The starting design was a nanobody (VHH) modelled against the SpaS (surface presentation of antigens) domain protein of Enterobacteriaceae. All structures and binding effects described here were computed, and none is an experimental finding.

Target sequence: MHIEILSEQTKSDIRNSKLVVMNPTHIAIGIYFNPEIAPAPFISLIETNQCALAVRKYANEVGIPTVRDVKLARKLYKTHTKYSFVDFEHLDEVLRLIVWLEQVENTH

Starting nanobody: QVQLQESGGGLVQPGGSLRLSCAASGLTYSYPVMGWFRQAPGKEREFVAMIFWFGGFTDYADSVKGRFTISRDNGKNTVYLQMDSLKPEDTAVYYCAALRPFSSNNRRPENYDSWGQGTQVTVSS

A model of the two together, with the target as the first chain:
Amino acid sequence: MHIEILSEQTKSDIRNSKLVVMNPTHIAIGIYFNPEIAPAPFISLIETNQCALAVRKYANEVGIPTVRDVKLARKLYKTHTKYSFVDFEHLDEVLRLIVWLEQVENTH
Amino acid sequence: QVQLQESGGGLVQPGGSLRLSCAASGLTYSYPVMGWFRQAPGKEREFVAMIFWFGGFTDYADSVKGRFTISRDNGKNTVYLQMDSLKPEDTAVYYCAALRPFSSNNRRPENYDSWGQGTQVTVSS
């Protein structure tokens, strides 16, 4: 897996993400979320195949959580474009994932 | 309830440059994504560029990548479109617009619900 195939913009998008949702070998979906700035999560990146693998590796190196959720990754890939909001249909599922992640990260 | 005002259009020779401005006022918190669109005579309004106001995310139509740069002013509600290496094909009315919240596609004009009145850009020898 070669991080070199990622553009500087994609690396910046990864660093700005709250998490990356993975279909491990096929899809990477970046999720930006800051409720102080906007009321909904935002799609920060969409990558497939070798680029998705590179996203996972870079996210791990810079400390951005990656979460395996094949169904959610597929749904978002089919229904959203990069740099768009998460729509109402998928909002609860994405928010539950974010809440779960925050709980795991805060556990002793 | 965001109001948008474009400025900076004009006549320029091929290869020239212009900078467009879009001043936003009103409920700007509800519209953190701003876009530029353009419409040439007899054509549909087409996506040019977008910026997520606070997150540093930018996107461009393929036809303008490397020539146009979208940016924002620190501390002001103003978005800019720097247009370099202008071509006759860039001739159009340019519109600033705000993306409707919860929109899953930032390139479709129908997903933008606040529009400026437009500014004419003409690239002609």

Residues are numbered sequentially along each chain, without an antibody numbering scheme. CDR1 lay against the target loop around I37, CDR2 covered target Y32, F42 and Y83, and CDR3 ran along target T79 to D87. Each mutant was built on and compared with the reference, the best design up to that point.

## F102L/S104Y

Binder F102 contacted target A40, F88 and L91, while binder S104 hydrogen-bonded to target T79, T81 and S84. Predicted binding was much weaker. No reliable complex emerged, perhaps because tyrosine could not take over serine's close-fitting polar role.

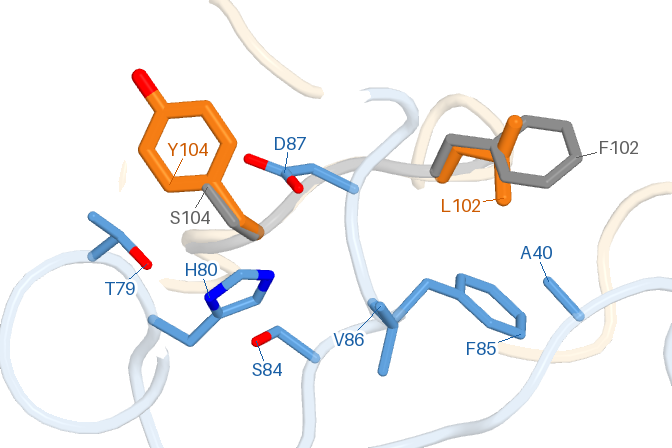
F102L/S104Y near target A40, T79, H80 and D87, with old side chains gray, new ones orange and target residues blue. Each close-up shows one of several predicted models, with close polar atoms joined by dashes; only those that persist from model to model count as bonds in the text.

## L99T/S104D

Binder L99 rested on target F85, and binder S104 lay against target H80 and D87. The result was a large predicted loss, with no dependable pose. Aspartate may have been repelled by target D87, and threonine offered less hydrophobic surface.

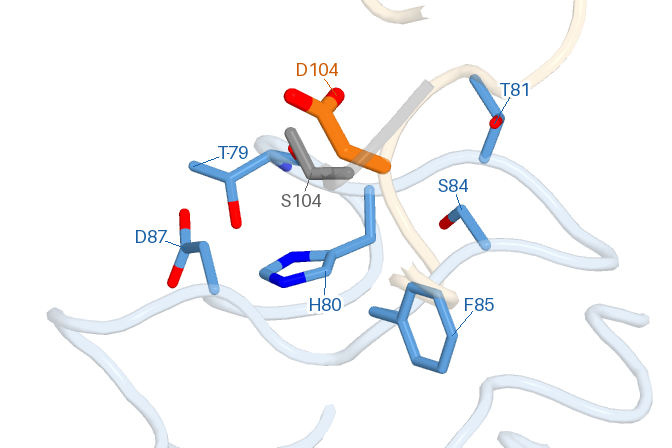
S104D, overlaid on the earlier pose, near target T79, H80 and D87.

## F57I/S104M

Binder F57 spanned target D13, N16, Y32, F42, S44 and Y83, and binder S104 bonded to the target T79 backbone. Predicted affinity decreased sharply, and the placement became uncertain. Losing either the broad ring or the hydroxyl could account for this.

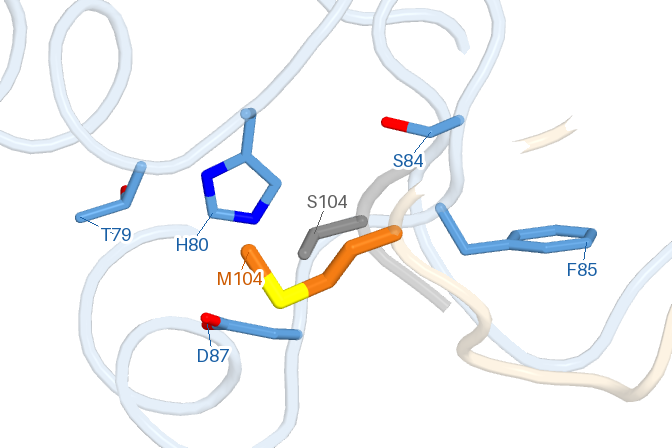
S104M near target T79, H80 and D87.

## V33Y/T58Y

Binder V33 touched target F42 and F85, whereas binder T58 only grazed target Q9 and Y83. A large predicted gain made this mutant the reference. Binder Y33 kept target F42 and hydrogen-bonded to the target Y83 backbone. Binder Y58 lay against target Q9 and bonded to it through its own backbone. Either tyrosine could have supplied the gain.

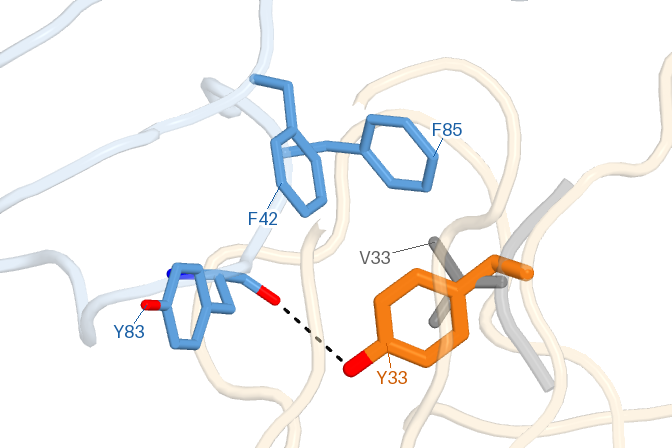
V33Y beside target F42, Y83 and F85.

## S30K/P101G

Binder S30 brushed target I37, and binder P101 sat against target P39. Predicted binding was far weaker, and no credible pose was found. Glycine may have loosened CDR3, or lysine may have crowded the target loop.

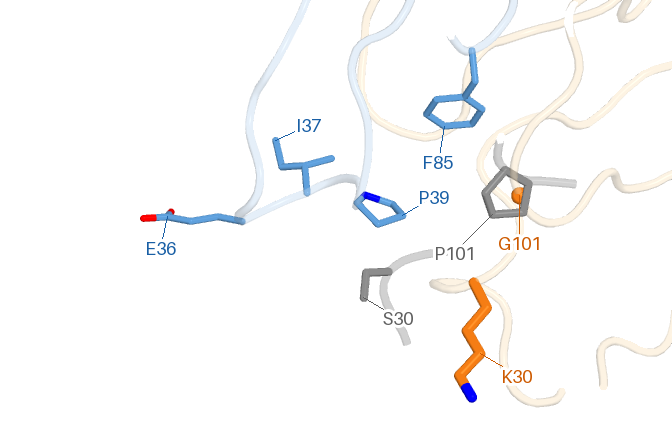
S30K/P101G near target E36, I37, P39 and F85.

## Y58T/S103R

Binder Y58 engaged target Q9, and binder S103 paired backbone to backbone with target F85. Predicted affinity fell steeply, leaving no trustworthy complex. The starting design had docked with T58, which suggests that the long, charged arginine contributed.

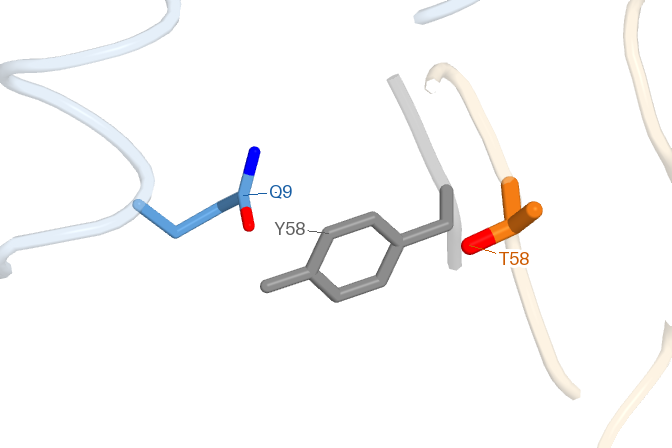
Y58T beside target Q9.

## Y33V/M34L

Binder Y33 contacted target F42 and the target Y83 backbone, while binder M34 had no stable target contact. Predicted binding was stronger, and the mutant became the reference. Binder V33 regained target F85, and binder Y29 bonded to the backbone of target P35 and A38. Binder L34 stayed off the interface, so any effect was probably indirect. Tyrosine 33 thus appeared dispensable.

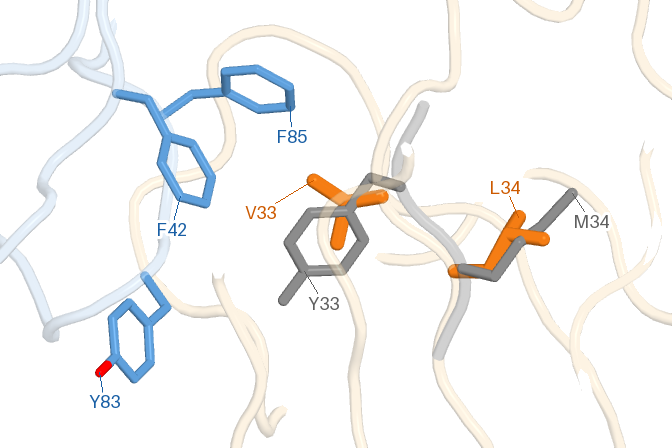
Y33V/M34L with target F42, Y83 and F85.

## Y58E/D59E

Binder Y58 lay on target Q9, and binder D59 on target Y83. This pair gave a predicted loss. Binder E59 retained target Y83, but E58 left target Q9, making that missing contact the likelier cause.

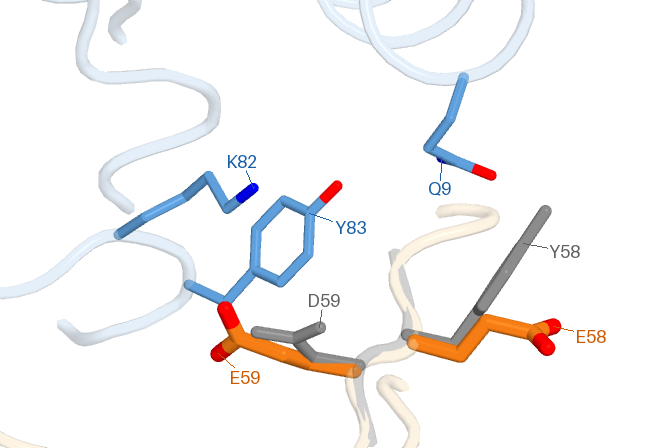
Y58E/D59E near target Q9, K82 and Y83.

## P32L/D59K

Binder P32 nestled against target A38, P39 and F85, and binder D59 touched target Y83. Predicted affinity decreased greatly. Binder L32 shifted to target I37 and A38, giving up the other two partners, while binder K59 added a bond to the target K82 backbone. Losing proline's compact fit, or placing like charges together, may have outweighed that bond.

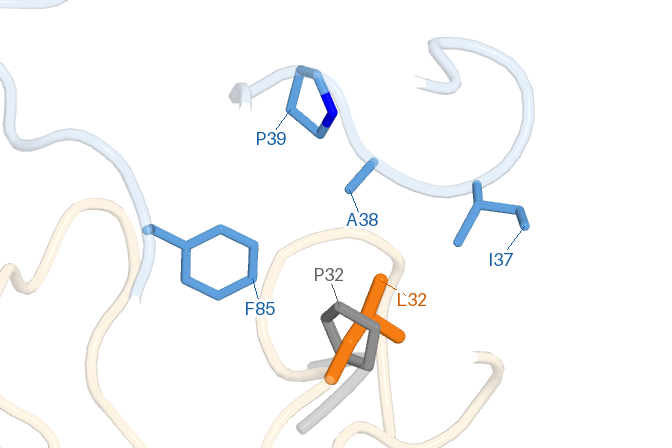
P32L near target I37, A38, P39 and F85.

## F57D/L99I

Binder F57 covered the patch around target Y32, F42 and Y83, and binder L99 met target F85. A large predicted loss followed, without a reliable pose. Aspartate probably suited this aromatic patch poorly, particularly beside the acidic target D13.

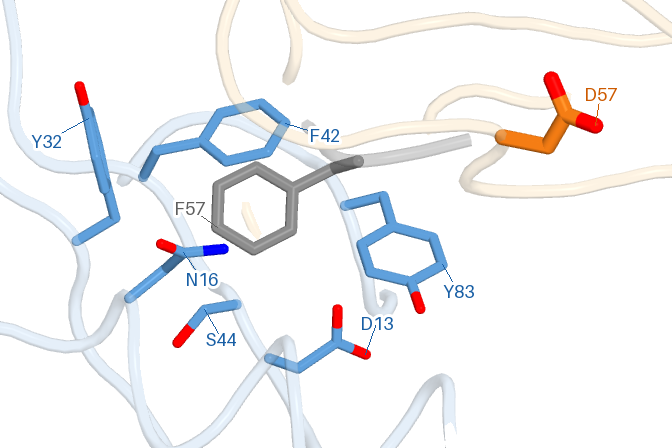
F57D, overlaid on the earlier pose, near target D13, Y32, F42 and Y83.

## F54L/N106G

Binder F54 touched target I37, and the side chain of binder N106 bonded to the backbone of target K82 and Y83. Predicted binding was weaker. Binder L54 still reached target I37, but glycine had no amide side chain to make those bonds, a plausible source of the loss.

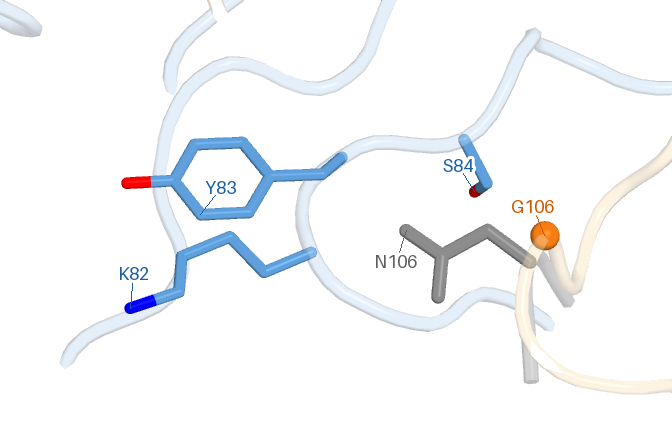
N106G near target K82, Y83 and S84.

## Y29V/S103L

Binder Y29 bonded to the backbone of target P35 and A38 and lay along target I37 to P39, while binder S103 paired with target F85. Predicted affinity decreased. Binder L103 preserved the backbone pairing, whereas V29 lost steady contact, probably because it lacked tyrosine's reach and hydroxyl.

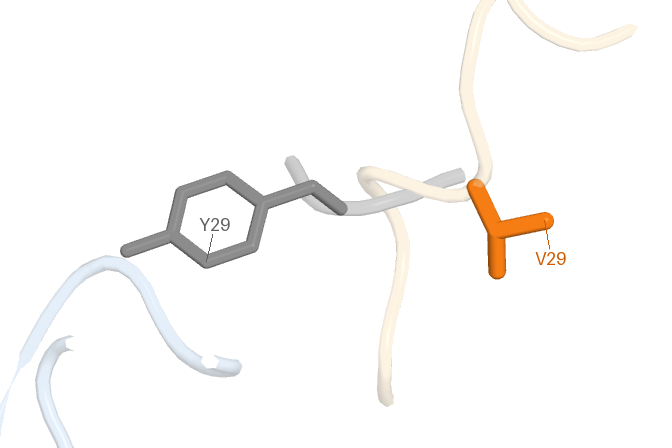
Y29V, with the old binder overlaid on the new pose and no target residue near enough to draw.

## V33T/M50I

Binder V33 met target F42 and F85, and binder M50 met target Y83. Predicted binding was much weaker. Both new residues only skimmed those rings, suggesting that threonine was too polar, isoleucine too short, or both.

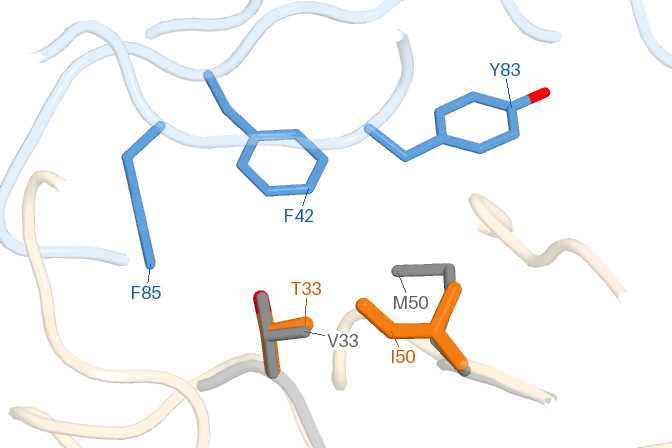
V33T/M50I near target F42, Y83 and F85.

## S30G/G55L

Binder S30 had marginal contact with target P39, as did binder G55 with target N16. Predicted affinity increased, and this mutant was adopted as the reference. Binder G30 formed a backbone hydrogen bond with target I37, and binder L55 settled against target N16 and Y32. Glycine may have allowed a closer approach while leucine covered additional surface.

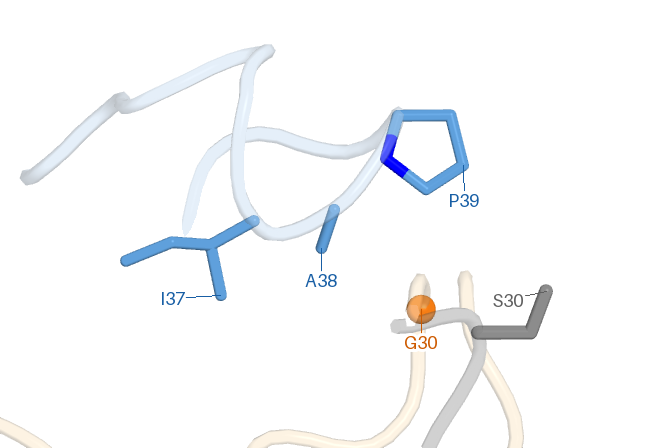
S30G beside target I37, A38 and P39.

## P101S/S104I

Binder P101 touched target P39, and binder S104 bonded to target T79 and T81. The predicted loss was large, and no pose was well supported. Like the other replacements at 104, isoleucine was larger than serine and may not have fitted, though the proline was also lost.

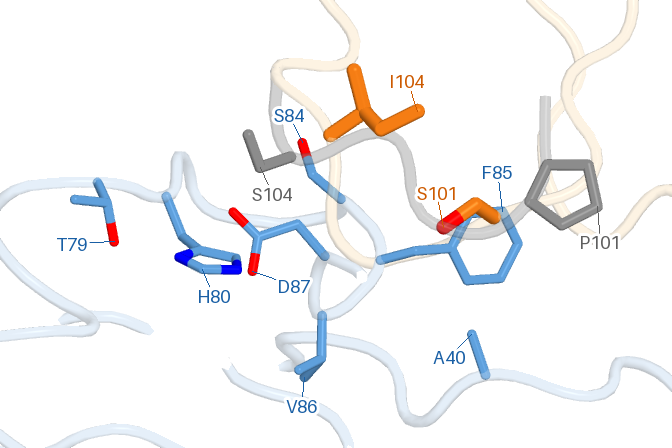
P101S/S104I, overlaid on the earlier pose, near target A40, T79, H80 and D87.

## F52L/N106Q

Binder F52 lay against target Y32 and F42, and binder N106 hydrogen-bonded along target T81 to S84. Predicted affinity dropped markedly. Binder L52 kept only target F42, and Q106 touched target Y83 and S84 without hydrogen bonding. The extra methylene probably misplaced the amide, and the lost ring may have added to the cost.

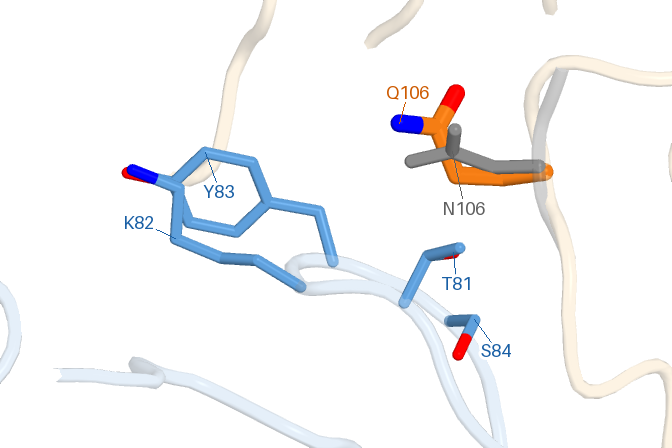
N106Q near target T81, K82, Y83 and S84.

## L55G/Y58T

Binder L55 contacted target N16 and Y32, and binder Y58 contacted target Q9. Restoring both starting residues weakened predicted binding. Binder G55 and G56 made backbone bonds to target N16 and Q9, respectively, but these apparently did not compensate for the lost side-chain packing.

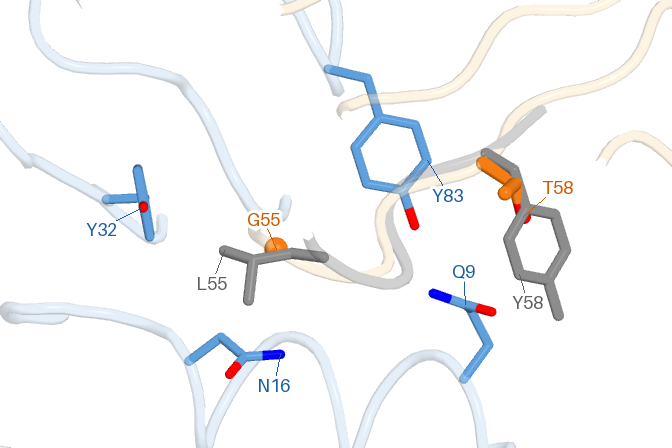
L55G/Y58T near target Q9, N16, Y32 and Y83.

## F102M/N105Y

Binder F102 reached target P39, A40, D87, F88 and L91, and binder N105 touched target T81. A large predicted loss resulted. Binder Y105 kept target T81, but M102 lost target P39 and A40, suggesting that a flexible chain filled this hydrophobic site less well than a ring.

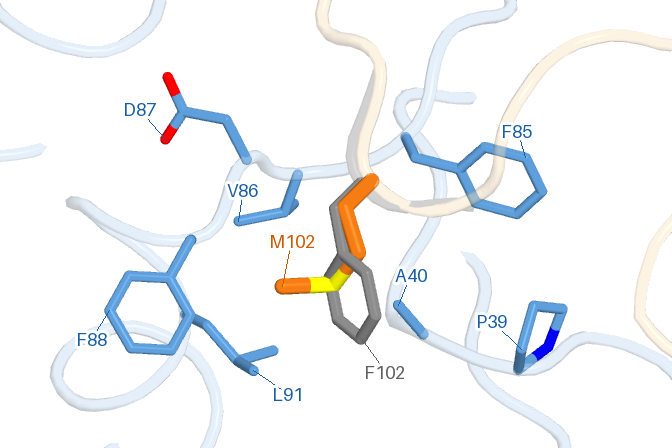
F102M among target P39, A40, D87, F88 and L91.

## Final design and target preferences

The best design carried S30G/M34L/G55L/T58Y. Its modelled interface was confident, and its predicted binding was much stronger than that of the starting design.

Final nanobody: QVQLQESGGGLVQPGGSLRLSCAASGLTYGYPVLGWFRQAPGKEREFVAMIFWFLGFYDYADSVKGRFTISRDNGKNTVYLQMDSLKPEDTAVYYCAALRPFSSNNRRPENYDSWGQGTQVTVSS

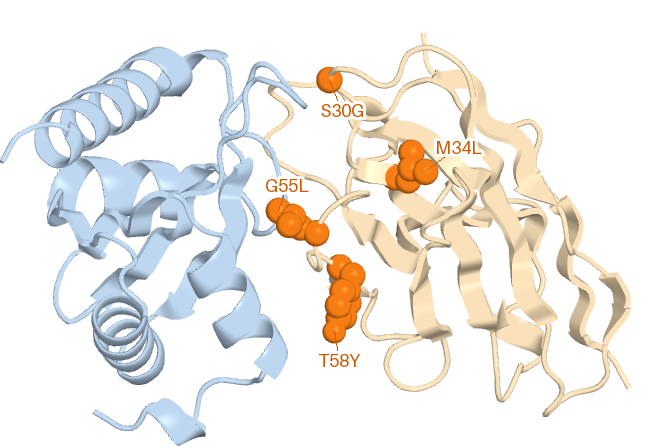
The final complex, with the target pale blue, the binder pale orange and side chains that differ from the start as orange spheres.

Because changes came in pairs, individual preferences remain inferences. The predictions favored aromatic binder residues at F52 and F57 over target Y32 and F42, and at F102 beside target A40, F88 and L91. Nonpolar V33, M50 and L99 in the binder suited the neighbouring target rings. At the edges, the models favored binder L55 against target N16 and Y32, binder Y58 against target Q9, and binder Y29, G30, P32 and P101 along target P35 to P39.

Along target T79 to F85, the predictions favored short polar side chains that bond to the backbone, namely binder S104 and N106. They argued against enlarging position 104, changing the length of 106, removing the rings at 52, 57 or 102, and putting polar or charged groups against the aromatic patch.